A protein surface that mixes hydrophobic side chains with charged ones poses a double problem: a binder must cover the former without cutting the latter off from water or a partner. This site on the DNA repair protein RadC, from Staphylococcaceae, was such a surface, and the binder was a 79-residue miniprotein facing it with two helices.

Target sequence: MNDNYIMKVLDFKQEYMITKEEKVQIEEARDVAKVVNSIEGLGNSTRERFIMLGLDNKSYVTFIYNVHIGTLNASLIHPRDCFKAAIENNSASVIFVHNHPSQNAFRSPEDVYTSKRLALCGEILGIQVLDSIIVTQEEYYSLHENDELELGIDTKDLF

Starting binder: MTKEEKQALKYLERLLKALKKNKENKDIFVELFEFLMEEFKKYGKNPEIKKKFAEIFEKLNDDDEYSEKIKKAYKKFSQ

Predicted complex (target, then binder):
Amino acid sequence: MNDNYIMKVLDFKQEYMITKEEKVQIEEARDVAKVVNSIEGLGNSTRERFIMLGLDNKSYVTFIYNVHIGTLNASLIHPRDCFKAAIENNSASVIFVHNHPSQNAFRSPEDVYTSKRLALCGEILGIQVLDSIIVTQEEYYSLHENDELELGIDTKDLF
Amino acid sequence: MTKEEKQALKYLERLLKALKKNKENKDIFVELFEFLMEEFKKYGKNPEIKKKFAEIFEKLNDDDEYSEKIKKAYKKFSQ
């Protein structure tokens, strides 16, 4: 009996059949880098790509969504592009990931700005943005690990 | 109301509060409003939901540079 799970790669209209042992639970940022490089080859991309992982309430990856190809820019990344998929799939949380073709994983100020604004939208929707991560072939940079995804306001002041 | 309809109303109430309290990020919250009006159009069949959304819209009707986007988005929901 095949005890397989389906993980969708949205916008490519592909489904990956994976075994129970291949089911991916995210415990730390390194797990994210492994997933996106294994499935999407993200760290090897010659173009900047922005993707979103949807997670269930046990932090298992249920889908990977390719949001945007090109430079990460607040005017090009919209809440609709991210949260429609998360709502449709009943995500408990999401993680944003993009690559730097330069192979330098260090974040830009724009990476932080865009990630924090999306995290604010997530707070309104009750879909927590757990991290925003830059990957390369051999490295990753986590905004969460570096305390750069904090919203900078008391959540009571947001509501 | 169904569970889904109650949740949609909750999202819109939270967004209303955020729009009033966080002027620095109003642009992205307006984009979120546009998205939610489109996403929740299906709940407009319920008169109770339609009434509640109208009440929220009246509270969001500021006269600023986002006013036209907000009115357009709500019109799509209410049609």

All structures and effects on binding were computed, not measured. Each variant was compared with the template, meaning the best design so far, and only improvements were carried forward.

## Variant 1: I28E

Ile28, on binder helix 2, lay against the target's Pro79, Arg117 and Cys121. With I28E, predicted binding was far poorer. The glutamate formed a salt bridge with Arg117 but left Pro79, and binder Asp27 lost its own bridge to that arginine. Hydrophobic contact had apparently been sacrificed merely to move an ion pair.

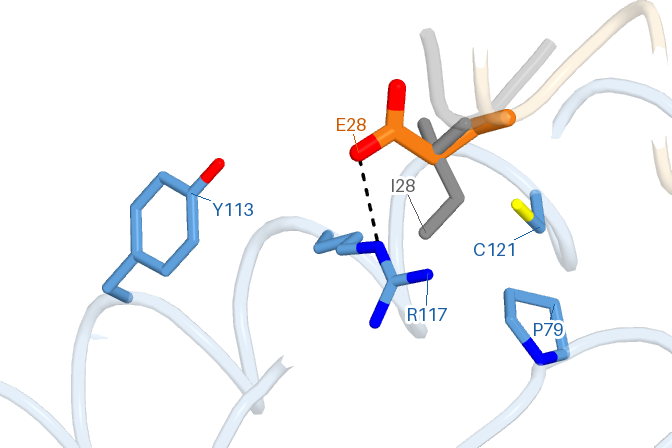
I28E near target Pro79, Arg117 and Cys121, with the old side chain gray, the new one orange and target residues blue. Only one of the repeated predictions is pictured each time, with dashes for its possible hydrogen bonds; only those that persist from model to model count as bonds in the text.

## Variant 2: A18L

Ala18, on binder helix 1, touched target Ile124 and Leu158. The model suggested that A18L left affinity far lower. No reliable pose emerged, so crowding by the larger leucine was only a plausible explanation.

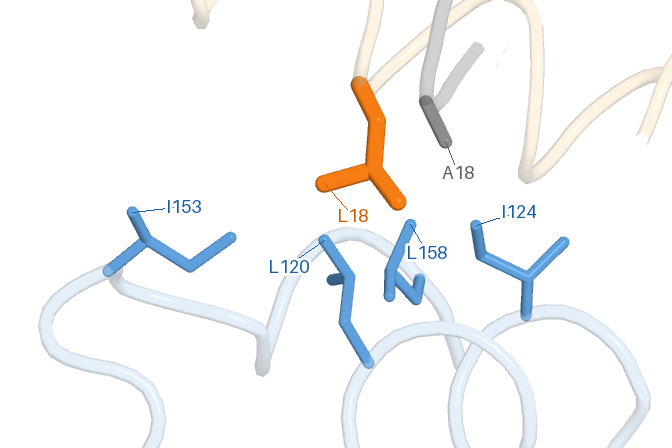
A18L among target Leu120, Ile124, Ile153 and Leu158.

## Variant 3: L36N

Leu36, on binder helix 2, rested on target Leu125. Once the binder acquired L36N, the complex was expected to be much less stable. Asparagine made no lasting target contact, and binder Ile28 and Phe29 lost some packing. A polar amide probably suited this hydrophobic spot poorly.

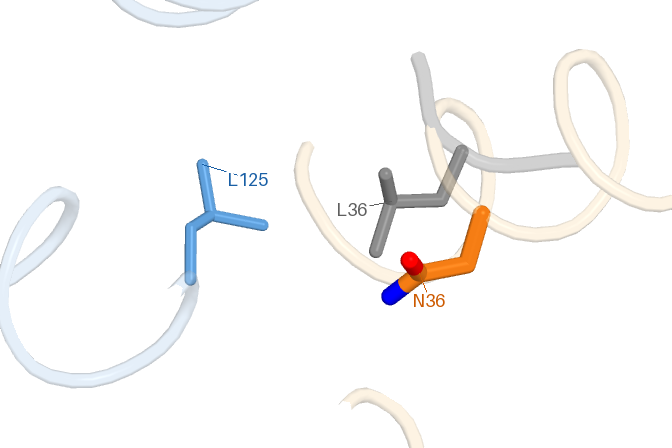
L36N beside target Leu125.

## Variant 4: A18G

A18G removed the binder methyl group that met target Ile124 and Leu158. Binding was predicted to be poorer. Glycine only grazed target Leu158 and Phe159, while binder Arg14 and Leu15 lost their packing against Ile124. Alanine may have both filled a small space and steadied the helix.

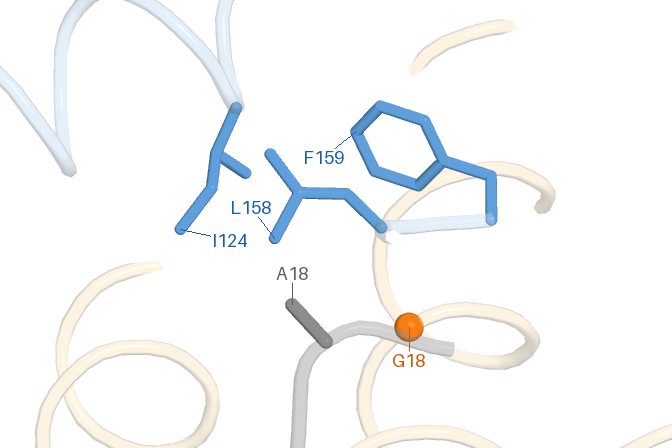
A18G with target Ile124, Leu158 and Phe159.

## Variant 5: Y11A

Tyr11, on binder helix 1, leaned on target Leu125 and hydrogen-bonded to its backbone. Modelled affinity was higher after Y11A, and this variant became the template. Alanine only brushed target Ile124 and Leu125, so the contacts did not explain the gain. Perhaps accommodating the bulky ring had cost more than its interactions returned.

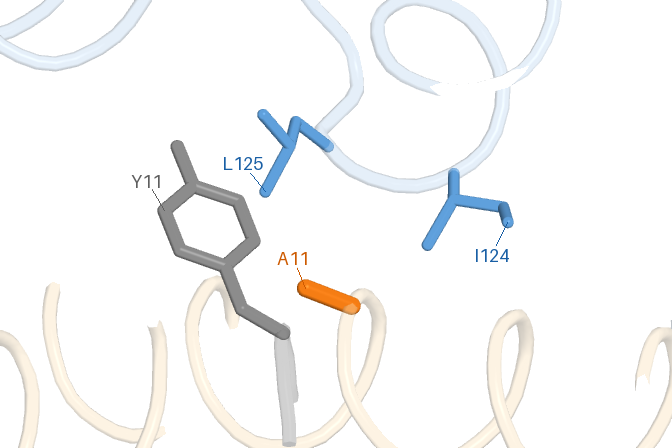
Y11A beside target Ile124 and Leu125.

## Variant 6: I28W

I28W put a large indole where binder Ile28 met target Pro79, Arg117 and Cys121. The resulting complex was predicted to be far less stable. Its pose was too uncertain to assign contacts, but tryptophan may have exceeded the available space.

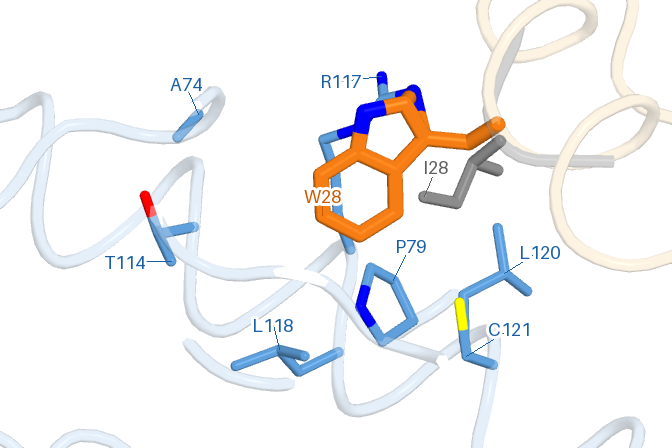
I28W among target residues including Pro79, Arg117, Leu120 and Cys121.

## Variant 7: K21R

In the template, Lys21 on binder helix 1 formed a salt bridge with target Asp157. With K21R, binding was expected to be comparable, and lysine stayed. Arginine touched Asp157 without the bridge, suggesting that this particular ion pair was dispensable.

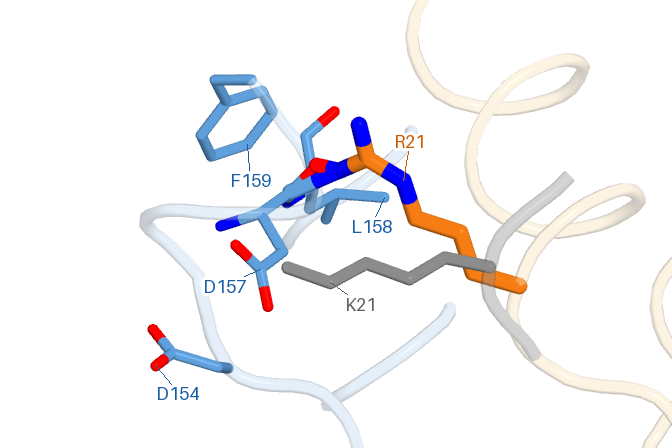
K21R near target Asp154, Asp157, Leu158 and Phe159.

## Variant 8: I28A

I28A shortened the binder side chain spanning target Pro79, Arg117 and Cys121. The model put affinity far below the template's. Alanine reached only Pro79, and elsewhere binder Glu38 lost its bridge to target Arg80. Together with the glutamate and tryptophan results, this pointed to a need for a medium-sized hydrophobic residue.

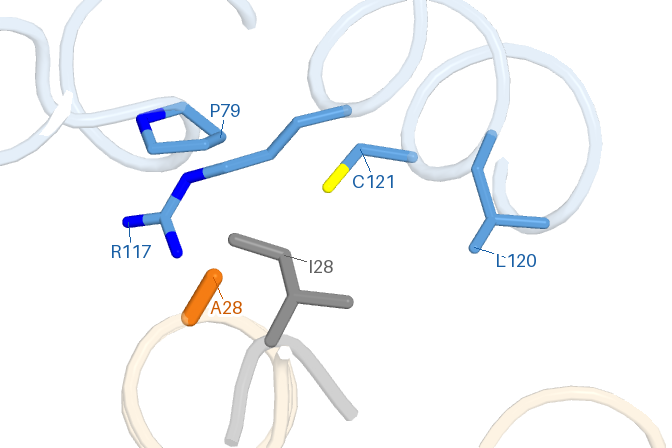
I28A with target Pro79, Arg117, Leu120 and Cys121.

## Variant 9: E38Y

Glu38, on binder helix 2, paired with target Arg80. With E38Y in place, the computed complex was less stable. Tyrosine made only glancing contact with target Arg80 and Lys84, and a neutral ring presumably could not replace a carboxylate beside two positive charges.

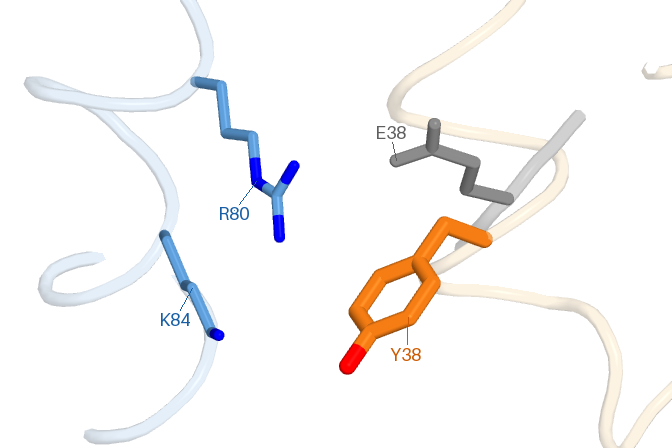
E38Y near target Arg80 and Lys84.

## Variant 10: R14I

Arg14, on binder helix 1, lay against target Ile124 and Phe159 and hydrogen-bonded to the Ile124 backbone. R14I made predicted binding much poorer. Isoleucine touched both residues and added target Leu158, but the hydrogen bond disappeared, as did the bridge from binder Glu39 to target Lys84. Extra hydrophobic contact seemed a poor substitute for arginine's long, flexible chain and polar tip.

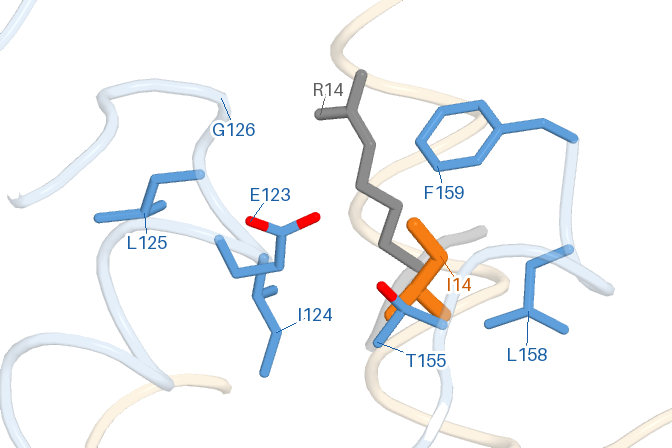
R14I among target residues including Glu123, Ile124, Leu158 and Phe159.

## Variant 11: F35M

Phe35, on binder helix 2, contacted target Arg80, Phe83, Lys84 and Ile87. The model suggested that F35M lowered affinity. Methionine kept Arg80 and Phe83 and reached target Leu125, but gave up Lys84 and Ile87. The Lys84 salt bridge also moved from binder Glu39 to Glu38. A broad ring probably covered this patch better than a slender chain.

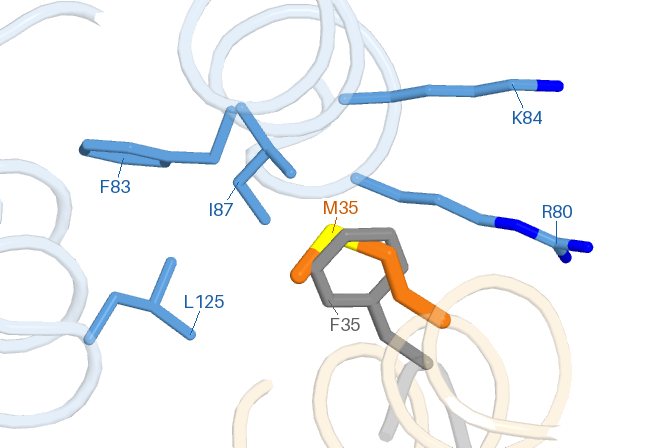
F35M with target Arg80, Phe83, Lys84, Ile87 and Leu125.

## Variant 12: L32I

Leu32, on binder helix 2, sat against target Cys121, Ile124 and Leu125. After L32I, the complex was expected to be less stable. Isoleucine kept the first two contacts but missed Leu125. Since the two side chains are isomers, shape was a likelier cause than size.

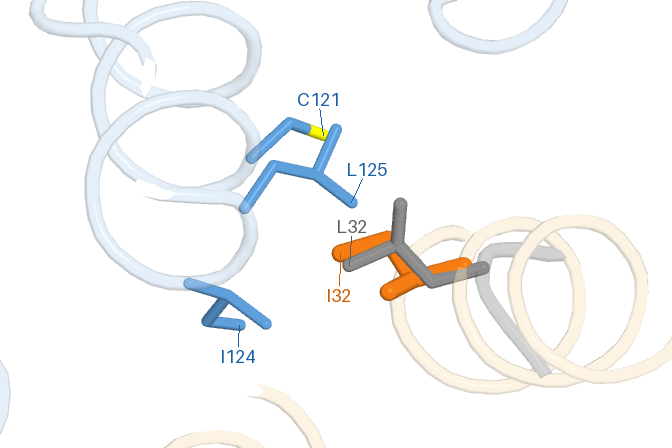
L32I beside target Cys121, Ile124 and Leu125.

## Variant 13: N25D

Asn25, in the loop between the binder's contacting helices, touched target Leu120. With N25D, computed binding was poorer. Aspartate hydrogen-bonded to target Tyr113 instead, and binder Glu31 gained a bond to the backbone of target Arg80. These gains may not have repaid the lost packing and the cost of partly shielding a charge from water.

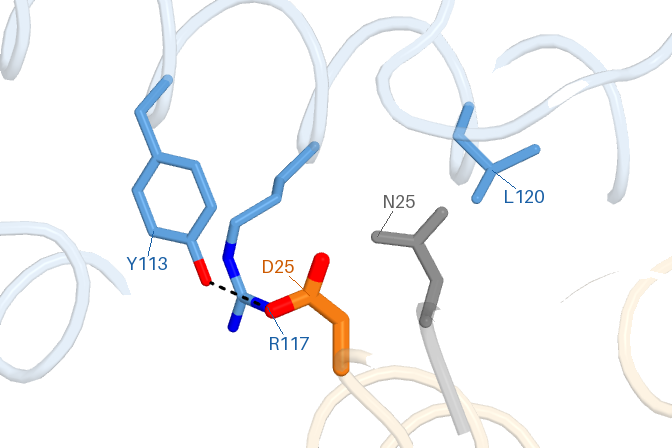
N25D near target Tyr113, Arg117 and Leu120.

## Variant 14: L36F

L36F placed an aromatic ring where binder Leu36 met target Leu125. Modelled affinity fell sharply, and no trustworthy pose was obtained. Read alongside L36N, this suggested that the position needed leucine's size and shape as well as its hydrophobicity.

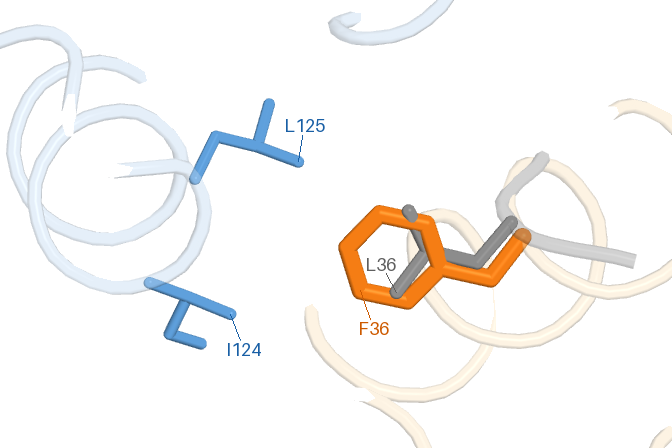
L36F beside target Ile124 and Leu125.

## Variant 15: L12I

Leu12, on binder helix 1, had no persistent contact with the target. Once the binder acquired L12I, the complex was predicted to be more stable, and the mutation joined Y11A in the template. Isoleucine made no steady contact either. However, binder Ala11 settled onto target Leu125, which binder Leu32 left, and binder Ala18 and Phe29 gained contact with target Leu158. The benefit was probably indirect, perhaps a shift in how the helices sat.

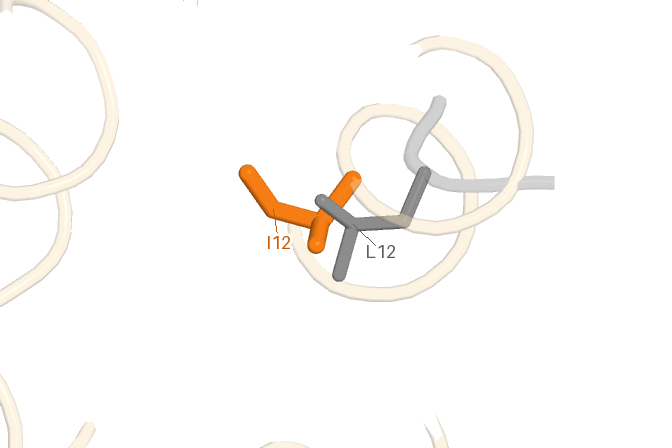
L12I, with no target residue close enough to be drawn.

## Variant 16: L32M

Binder Leu32 now touched target Pro79, Cys121 and Ile124. With L32M, binding was expected to be far poorer. Methionine contacted only target Cys121 and Leu125, and binder Ala11, Lys17 and Ala18 all lost packing. As with L32I, a different shape seemed to fit less well, here disturbing the neighbouring helix too.

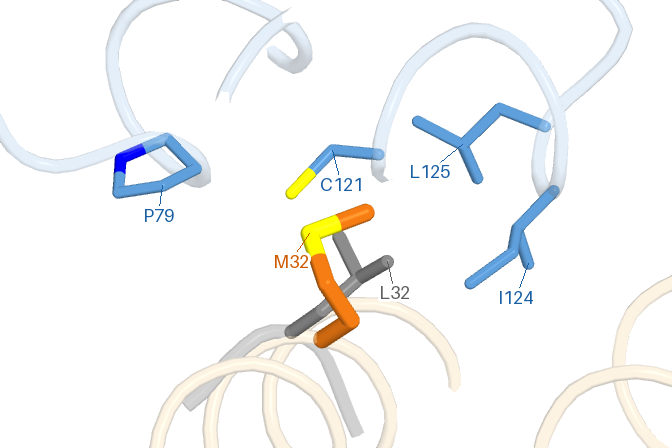
L32M with target Pro79, Cys121, Ile124 and Leu125.

## Variant 17: L15I

Leu15, on binder helix 1, rested against target Ile124. The model suggested that L15I left affinity much lower. Isoleucine kept that contact, but binder Ala18 and Phe29 lost target Leu158, and binder Glu31 lost its hydrogen bond to target His78. Branching closer to the backbone may have nudged the helices out of position.

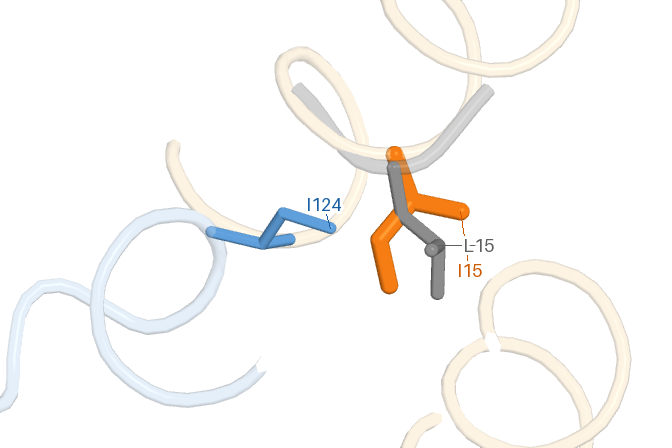
L15I beside target Ile124.

## Variant 18: R14F

In this template, binder Arg14 still lay against target Ile124 and Phe159, though without its earlier hydrogen bond. With R14F, the computed complex was far less stable. The pose was unreliable, leaving the cause uncertain, but both hydrophobic replacements hinted that arginine's flexibility or charge mattered.

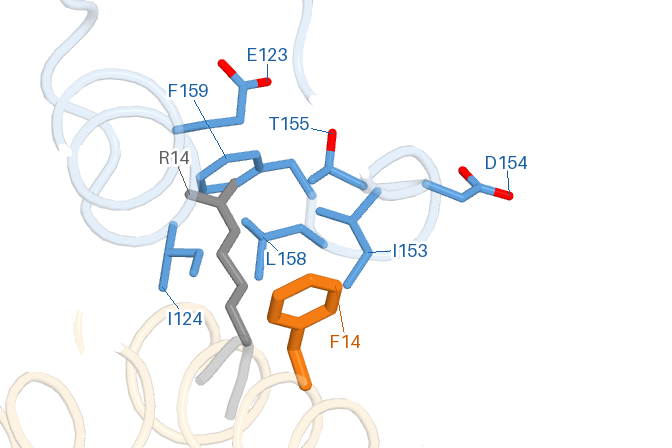
R14F among target residues including Glu123, Ile124, Leu158 and Phe159.

## The final design and what the target wants

The best design was Y11A+L12I, which had a confidently modelled interface and was predicted to bind better than the starting binder.

Final binder: MTKEEKQALKAIERLLKALKKNKENKDIFVELFEFLMEEFKKYGKNPEIKKKFAEIFEKLNDDDEYSEKIKKAYKKFSQ

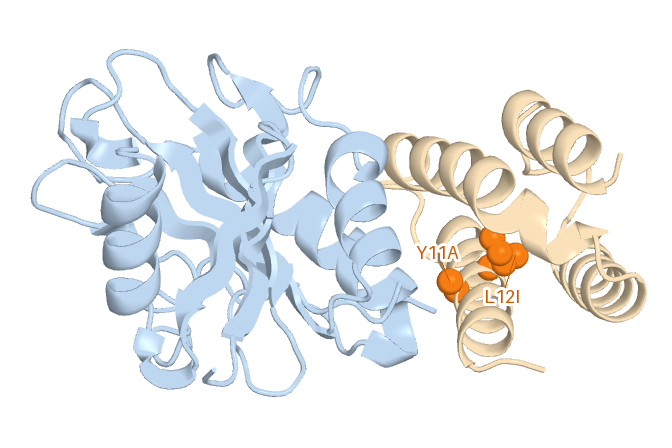
The whole final complex, with the target pale blue, the binder pale orange and the side chains changed by Y11A+L12I as orange spheres.

The predictions favored a closely fitted hydrophobic centre. On the binder, that meant a medium-sized aliphatic residue at 28 against target Pro79, Arg117 and Cys121, and leucines at 15, 32 and 36 over target Cys121, Ile124 and Leu125. It also meant an aromatic ring at 35 beside target Phe83 and Ile87. Alanine was preferred at binder positions 11 and 18, and isoleucine at 12, away from direct contact.

Around this centre, the predictions favored keeping binder Arg14, a neutral Asn25 and an acidic residue at 38 opposite target Arg80, while binder position 21 accepted lysine or arginine. They argued against adding bulk at binder positions 18, 28 or 36, trimming 18 or 28, introducing polarity at 28 or 36, and making 14 hydrophobic. Even conservative replacements of binder Leu15 and Leu32 weakened predicted binding, so side-chain shape appeared to matter alongside hydrophobicity.